Student: What surface of the target does this minibinder cover? The target is a carrier domain-containing protein from Actinomycetes.

Target sequence: MTTNDVLRALTPLISAHARHLPATASSALTADTRLEQDLRMDSMAIVHVLEDIEDTFGFAIPDERLAGVYTVGDLVDIVRSTSEAPERVA

Starting binder: SEESEDDARFRRIIRRLAIIFIFRFRRRNGGGGISDDTIDAFFDDMARKLSEHYGISRDRVRRLARRFLSRLLAELRAA

The two are predicted to dock like this:
């Protein structure tokens, strides 16, 4: 999947957990969109997005990938890299 | 039950919340250590949010977090 394909798939998942909706409803999320600062997502909302990603894409996100979760692009990177190794949770 | 599948799920959620907190804190502070007061404030905030979101008691959250966070805190001090 391309970066744009993943971004399109993640947009409804991320938007469902945005705690505050600034003007993002009328503009597309970009890779540079900040989860906390732009979408007002707290840590709980981010964990929920991670759970929804795992459920949607059928893999487990390694905890070491959480180190850089700040933007939508960081989530896109997690999905792209993690989908290459789909079953590492056992 | 204390060793239930629910406990394992909450330990995973707690671990992820802690990792997110740690990396945000270290990024703001240039990789320095985290004070005990800051850790306590994080624990209190996390327990409140988990109780509101999942309905589990704050005391249960603190018990589950204590085991995982002692390992995570040791990792932080090593870094």
């Amino acid at each position: 999947m391309t970066t744009n394909d993943v971004l399109r798939a993640l947009t409804p998942l991320i938007s469902a957990h945005a705690r505050h909706l600034p003007a993002t409803a009328s503009s597309a999320l970009t890779a540079d969109t900040r989860l906390e600062q732009d979408l007002r997502m707290d840590s709980m909302a981010i964990v929920h997005v991670l759970e929804d990603i795992e459920d949607t894409f059928g893999f487990a996100i390694p905890d070491e990938r959480l180190a850089g979760v700040y933007t939508v692009g960081d989530l896109v990177d997690i999905v792209r890299s993690t989908s290459e190794a789909p079953e590492r949770v056992a | 039950s204390e060793e239930s599948e629910d406990d394992a799920r909450f330990r995973r959620i707690i671990r992820r919340l802690a990792i997110i907190f740690i990396f945000r804190f270290r990024r703001r502070n240039g990789g320095g250590g985290i004070s005990d007061d800051t850790i306590d404030a994080f624990f209190d905030d996390m327990a409140r949010k988990l109780s509101e979101h999942y309905g589990i008691s704050r005391d249960r959250v603190r018990r589950l977090a204590r085991r995982f966070l002692s390992r995570l805190l040791a990792e932080l001090r090593a870094a």

Tutor: It covers a mostly helical patch, where the target's hydrophobic M44, I46, V47 and L66 are bordered by its acidic E36, D42, E54 and D63. The binder lays helix 1 across it, with helix 2 alongside. Every structure and outcome here comes from computer prediction, with nothing measured in a lab. Each design modifies the incumbent, the best binder so far.

Student: What comes of I20M+K49L+Y54A?

Tutor: Predicted binding is about unchanged, so the start remains the incumbent. On helix 1, methionine keeps I20's contact with target I46 and also reaches target S43 and L66. Helix 2 loses K49's salt bridge to target D42 and Y54's glancing contacts. The added packing may offset those losses.

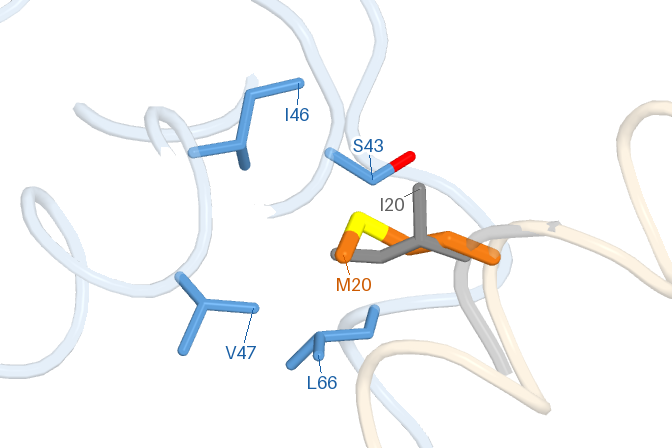
I20M is shown near target S43, I46, V47 and L66, with the old side chain gray, the new one orange and target residues blue. The close-ups each come from a single predicted structure, whose polar contacts are dashed; the text follows the consensus of the predictions, so the two can differ.

Student: And L17V+L69H?

Tutor: This gives stronger predicted binding and becomes the incumbent. On helix 1, valine meets target S43, M44 and V47, as leucine does, while binder R16 gains packing against target V47. Position 69, on helix 3, has no lasting contact either way. A beta-branched side chain may fit better at 17, though neither edit is isolated.

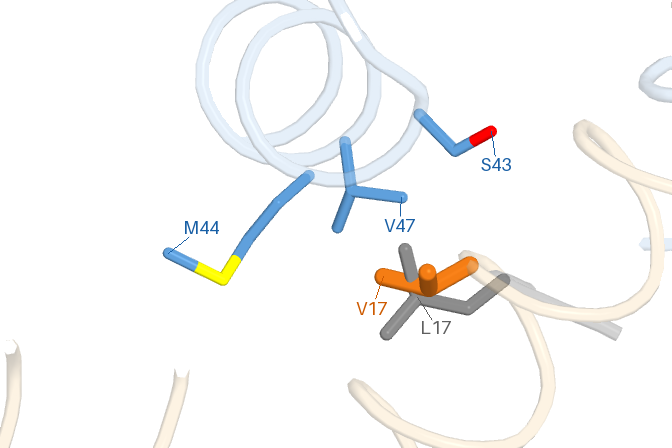
L17V is shown with target S43, M44 and V47.

Student: How does I13T+R16Q+L50V fare?

Tutor: Predicted binding is weaker, and the incumbent stays. Its R16, on helix 1, lies against target V47 and L66, forms salt bridges with target E54 and D63, and hydrogen-bonds to the backbone of target I61. The edited binder sits differently, with Q16 against target G68, V69 and Y70. T13 loses a faint contact with target E51, and V50, on helix 2, leaves target M44. Losing the charged anchor plausibly lets the binder shift.

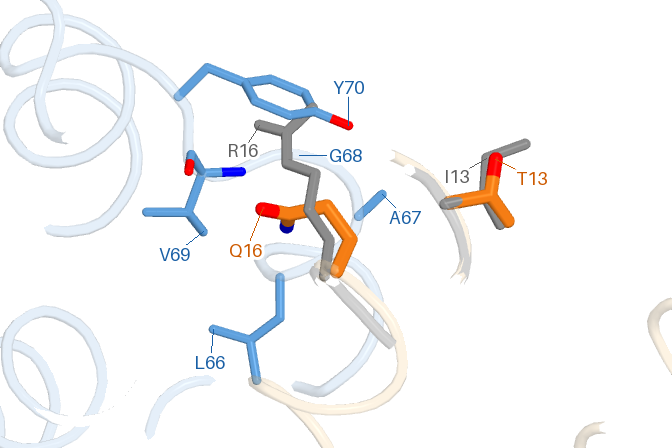
R16Q+I13T is shown near target L66, A67, G68, V69 and Y70, with the old binder laid onto the new pose.

Student: What about R16Y+I20N+R27P+R28H?

Tutor: Predicted binding is much weaker, so the design is dropped. It cannot be placed reliably, leaving its contacts unknown. Besides R16, helix 1 gives up I20 against target S43 and I46, R27 against target Y70, and R28's salt bridge to target E36. Proline may also disrupt the helix.

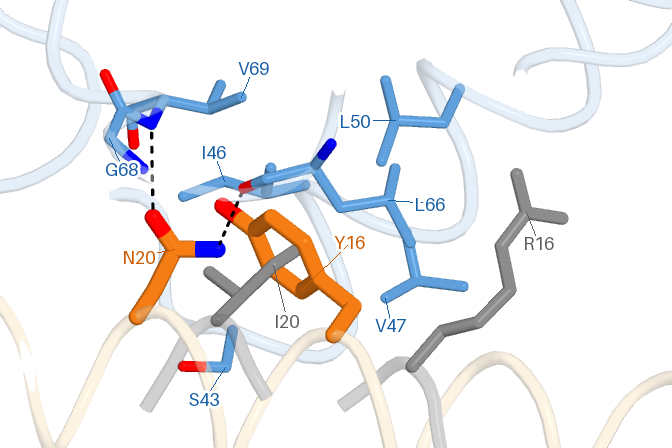
R16Y+I20N is shown with target residues including S43, I46, V47 and L66.

Student: Suppose the edits are I13T+R16V.

Tutor: That design is discarded, with much weaker predicted binding and no dependable placement. I13 only grazes target E51, so losing R16 is the likelier cause: valine has neither the charge nor the reach to engage target E54 and D63.

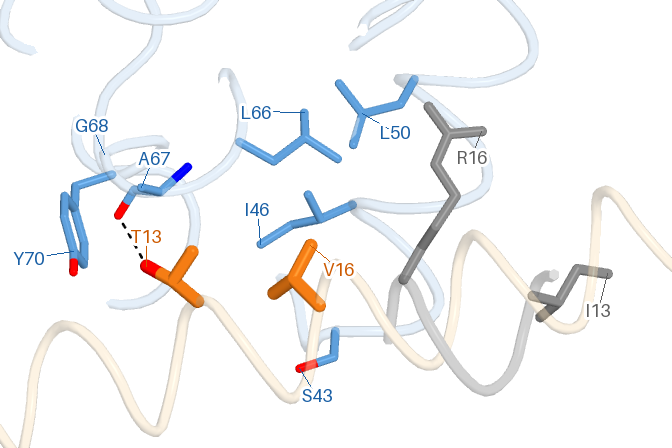
R16V+I13T is shown with target residues including S43, I46, L66 and Y70.

Student: What does V17K+R24N+R27W+R28H do?

Tutor: It makes predicted binding much weaker and is not kept. No trustworthy arrangement emerges. Lysine puts a charge where V17 meets hydrophobic target M44 and V47, which is probably costly. The edits also remove R24 and R28, both paired with target E36, and R27, which rests on target Y70, so blame cannot be divided.

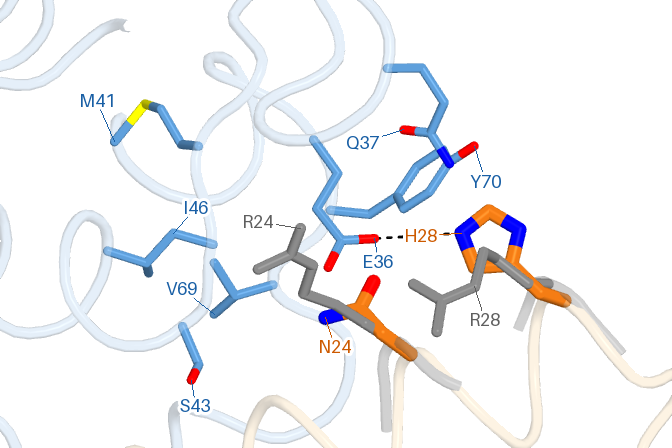
R24N+R28H is shown with target residues including E36, M41, I46 and Y70.

Student: And I20V+F21W+R24G?

Tutor: Predicted binding is stronger, and these helix 1 edits carry forward. V20 retains target S43 and I46 and adds target L66. W21 merely brushes target S43, where F21 has a backbone hydrogen bond. Glycine gives up R24's salt bridge to target E36, packing against target I46 and Y70, and hydrogen bond to target M41's backbone. Valine may suit the hydrophobic patch, but with so much lost, the contacts do not explain the gain.

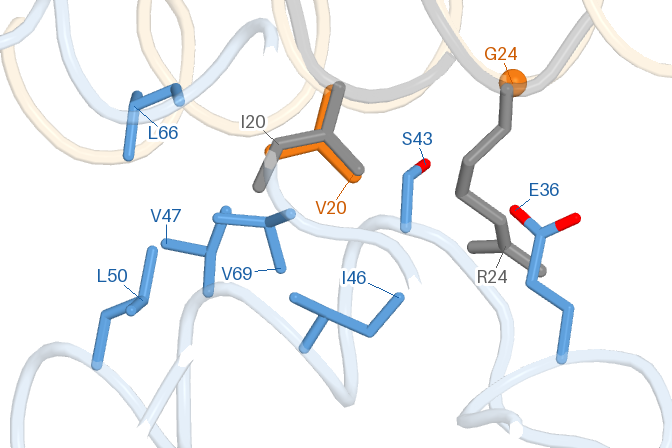
I20V+R24G is shown with target residues including E36, S43, I46 and L66.

Student: What happens with R16K+K49Y?

Tutor: The incumbent holds, because predicted binding is weaker. K16 keeps the packing and the salt bridge to target E54, but trades target D63 for target E51 and loses the hydrogen bond to target I61. Y49 stays against target M44 without lysine's bridge to target D42. Arginine's broad, hydrogen-bonding tip may matter beyond its charge, although K49Y could also be responsible.

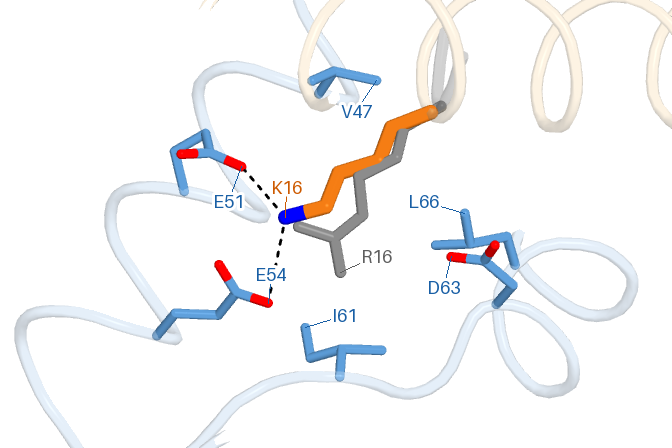
R16K is shown with target V47, E51, E54, I61, D63 and L66.

Student: How about V17I+R67E?

Tutor: Predicted binding comes out stronger, making this the incumbent. Isoleucine touches the same target S43, M44 and V47, and may fill the space better by adding a carbon while staying beta-branched. Position 67, on helix 3, has no persistent contact before or after, though an indirect contribution is possible.

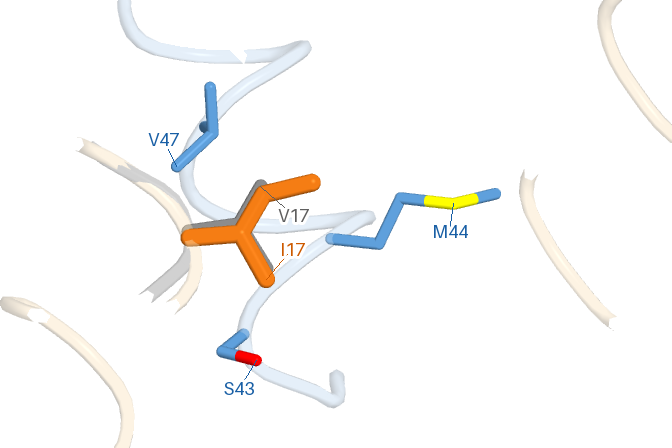
V17I is shown with target S43, M44 and V47.

Student: Where does R16I+I17V lead?

Tutor: To much weaker predicted binding, so neither edit stays. I16 preserves packing against target V47 and L66 but loses arginine's polar contacts, and V17 no longer meets target S43. Binder R12 takes over target E54 and the I61 backbone, apparently without making up the loss. Elsewhere, binder R27 loses a hydrogen bond to target A67's backbone, and binder H53 leaves target M44. Hydrophobic contact alone seems insufficient at 16.

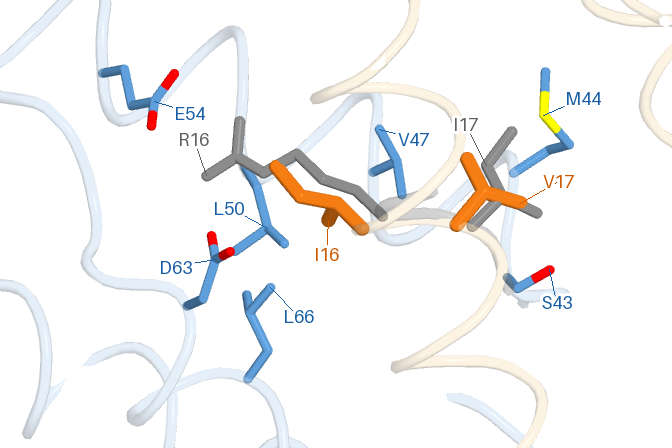
R16I+I17V is shown with target residues including S43, V47, E54, D63 and L66.

Student: What of F23Y+G24L+R27H+E75V?

Tutor: With stronger predicted binding, this takes over as incumbent. Where F23 meets target A67, Y23 also covers target G68 and Y70, with a backbone hydrogen bond to the latter. Unlike glycine, L24 reaches target S43, I46 and Y70, and binder V20 adds target V47. H27 stays on target Y70 but lacks arginine's hydrogen bond to target A67. Position 75, on helix 3, remains out of steady contact. Fuller coverage of the target's loop probably helps, though no single edit can claim the credit.

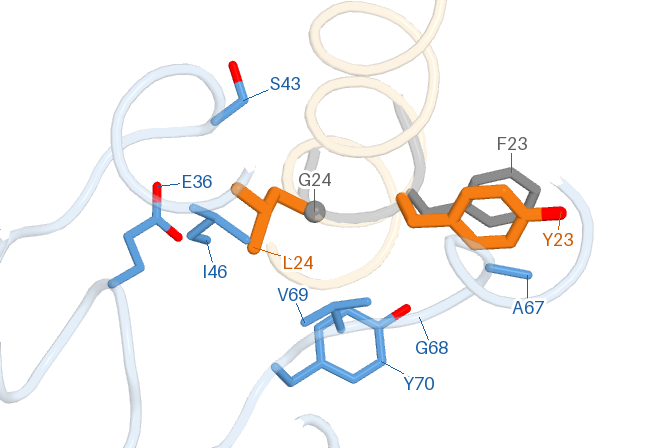
F23Y+G24L is shown with target residues including S43, I46, A67, G68 and Y70.

Student: And D7Y+H53E?

Tutor: Predicted binding is much weaker, and the pair is set aside. On helix 2, H53 nestles against target M44 and H48; glutamate keeps the former and hydrogen-bonds to the latter instead. Binder Y54 loses its own hydrogen bond to target H48, and binder I13 leaves target E51. Another negative charge may be unwelcome near this acidic surface. Position 7, on helix 1, has no stable contact in either form.

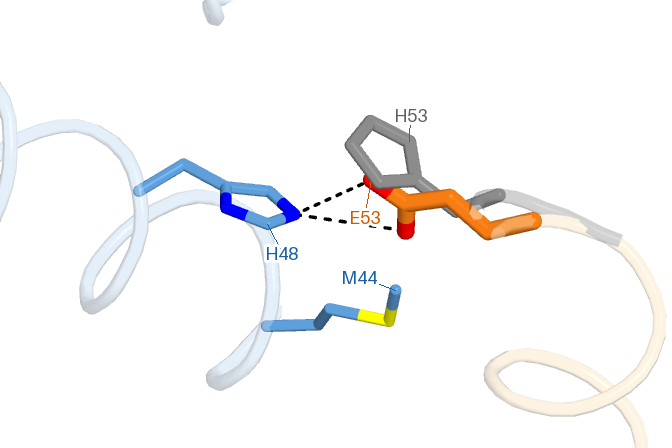
H53E is shown with target M44 and H48.

Student: How does I17L+H27L compare?

Tutor: Its predicted binding is much weaker, leaving the incumbent in place. Both positions keep their partners: target S43, M44 and V47 for 17, and target Y70 for 27. Nearby packing shifts, however. Binder I13, V20 and Y23 lose target E51, V47 and Y70 respectively, while binder I19 and Y23 gain target A67 and V69. Leucine's different shape may seat the helix less well, but the contacts hardly explain so large a drop.

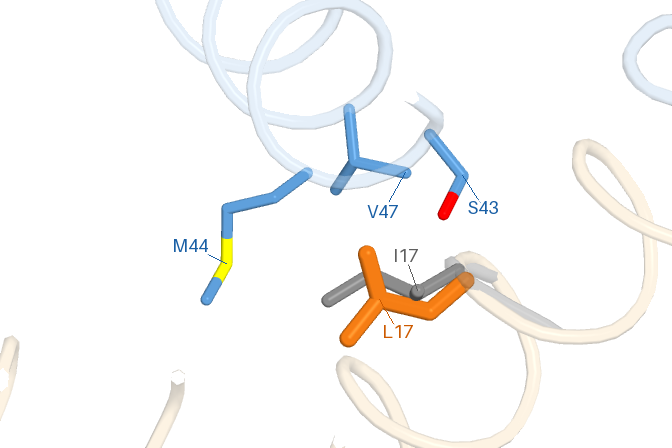
I17L is shown with target S43, M44 and V47.

Student: What follows from R15D+R16D+R28E?

Tutor: Much weaker predicted binding, so the arginines stay. In the incumbent, R15 pairs with target D63, R16 with target E54 and D63, and R28 with target E36. The edited binder has no reliable position, probably because its new acids would face the target's own and repel them.

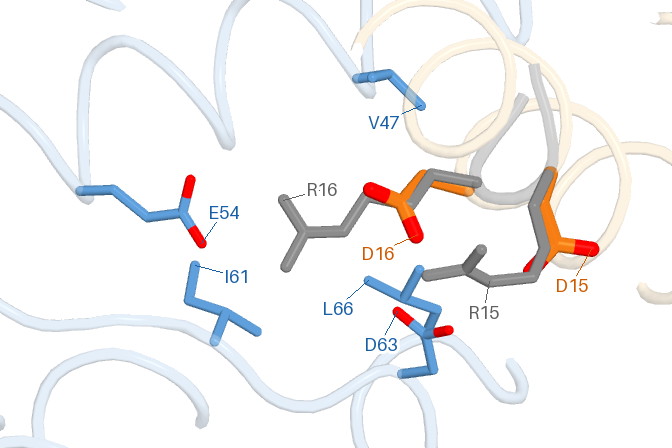
R16D+R15D is shown near target V47, E54, I61, D63 and L66, with the variant laid onto the earlier design's pose.

Student: What about F42L+K49G?

Tutor: Predicted binding becomes much weaker, and these helix 2 edits are dropped. L42 loses a light touch on target S43. Glycine removes K49's salt bridge to target D42 and most of its contact with target M44, which binder H53 also leaves. Binder W21 gains packing against target S43, seemingly too little to compensate. Glycine may loosen the helix too.

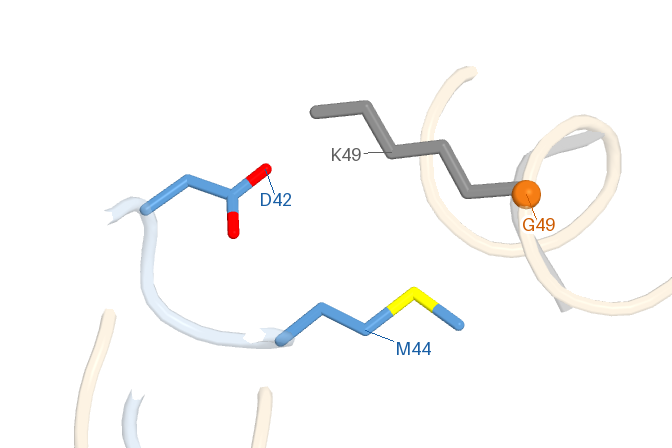
K49G is shown with target D42 and M44.

Student: And W21F+R28Q?

Tutor: Predicted binding is weaker, so the incumbent stands. Either ring at 21 only skims target S43. Q28 replaces the salt bridge and packing at target E36 with a hydrogen bond, probably a poorer match for an acid. Binder Y23 also loses packing against target G68 and Y70, and binder D45 comes close to the like-charged target D42.

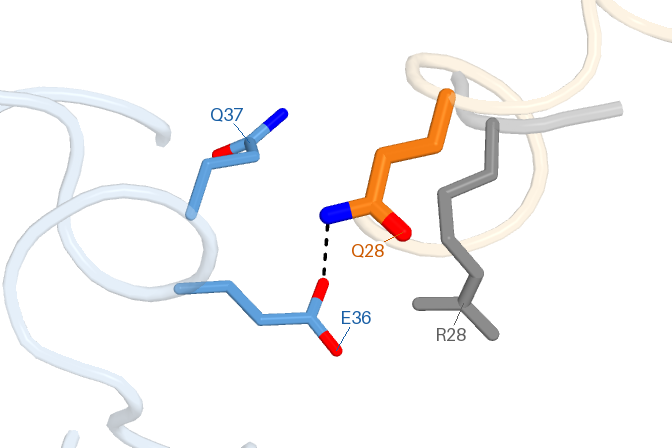
R28Q is shown with target E36 and Q37.

Student: Which design is best overall?

Tutor: The incumbent formed by F23Y+G24L+R27H+E75V. Relative to the start it carries L17I+I20V+F21W+F23Y+R24L+R27H+R67E+L69H+E75V, with much stronger predicted binding and a confidently modelled interface.

Its sequence: SEESEDDARFRRIIRRIAIVWIYLFRHRNGGGGISDDTIDAFFDDMARKLSEHYGISRDRVRRLAREFHSRLLAVLRAA

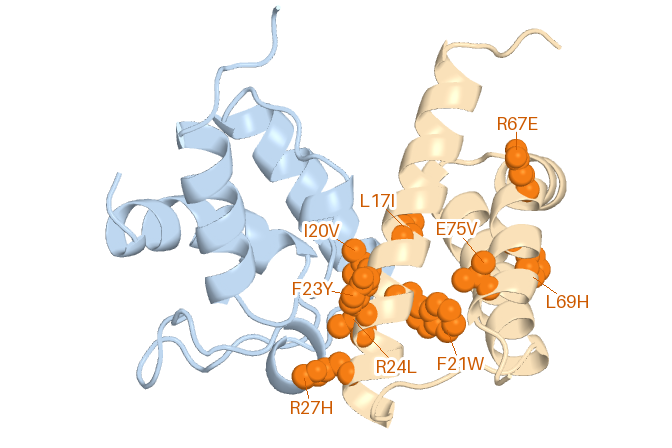
The whole final complex is shown with the target pale blue, the binder pale orange and side chains that differ from the start as orange spheres.

Student: So what does this target want from a binder?

Tutor: The predictions favor a hydrophobic helix face bordered by positive charges, though grouped edits make each preference an inference. On helix 1, that means beta-branched I17 against target M44 and V47, compact V20 and aliphatic L24 over target I46, and the rings of Y23 and H27 by target Y70. Arginine is favored at 16, where it combines packing with bonds to target E54, D63 and I61, and at 15 and 28, facing target D63 and E36. On helix 2, the predictions favor K49 beside target D42, with L50, H53 and Y54 around target M44 and H48.

They argue against replacing R16, even with lysine, against leucine or lysine at 17, and against acids facing the target's acidic border. Proline at 27 and glycine at 49 are suspect as well.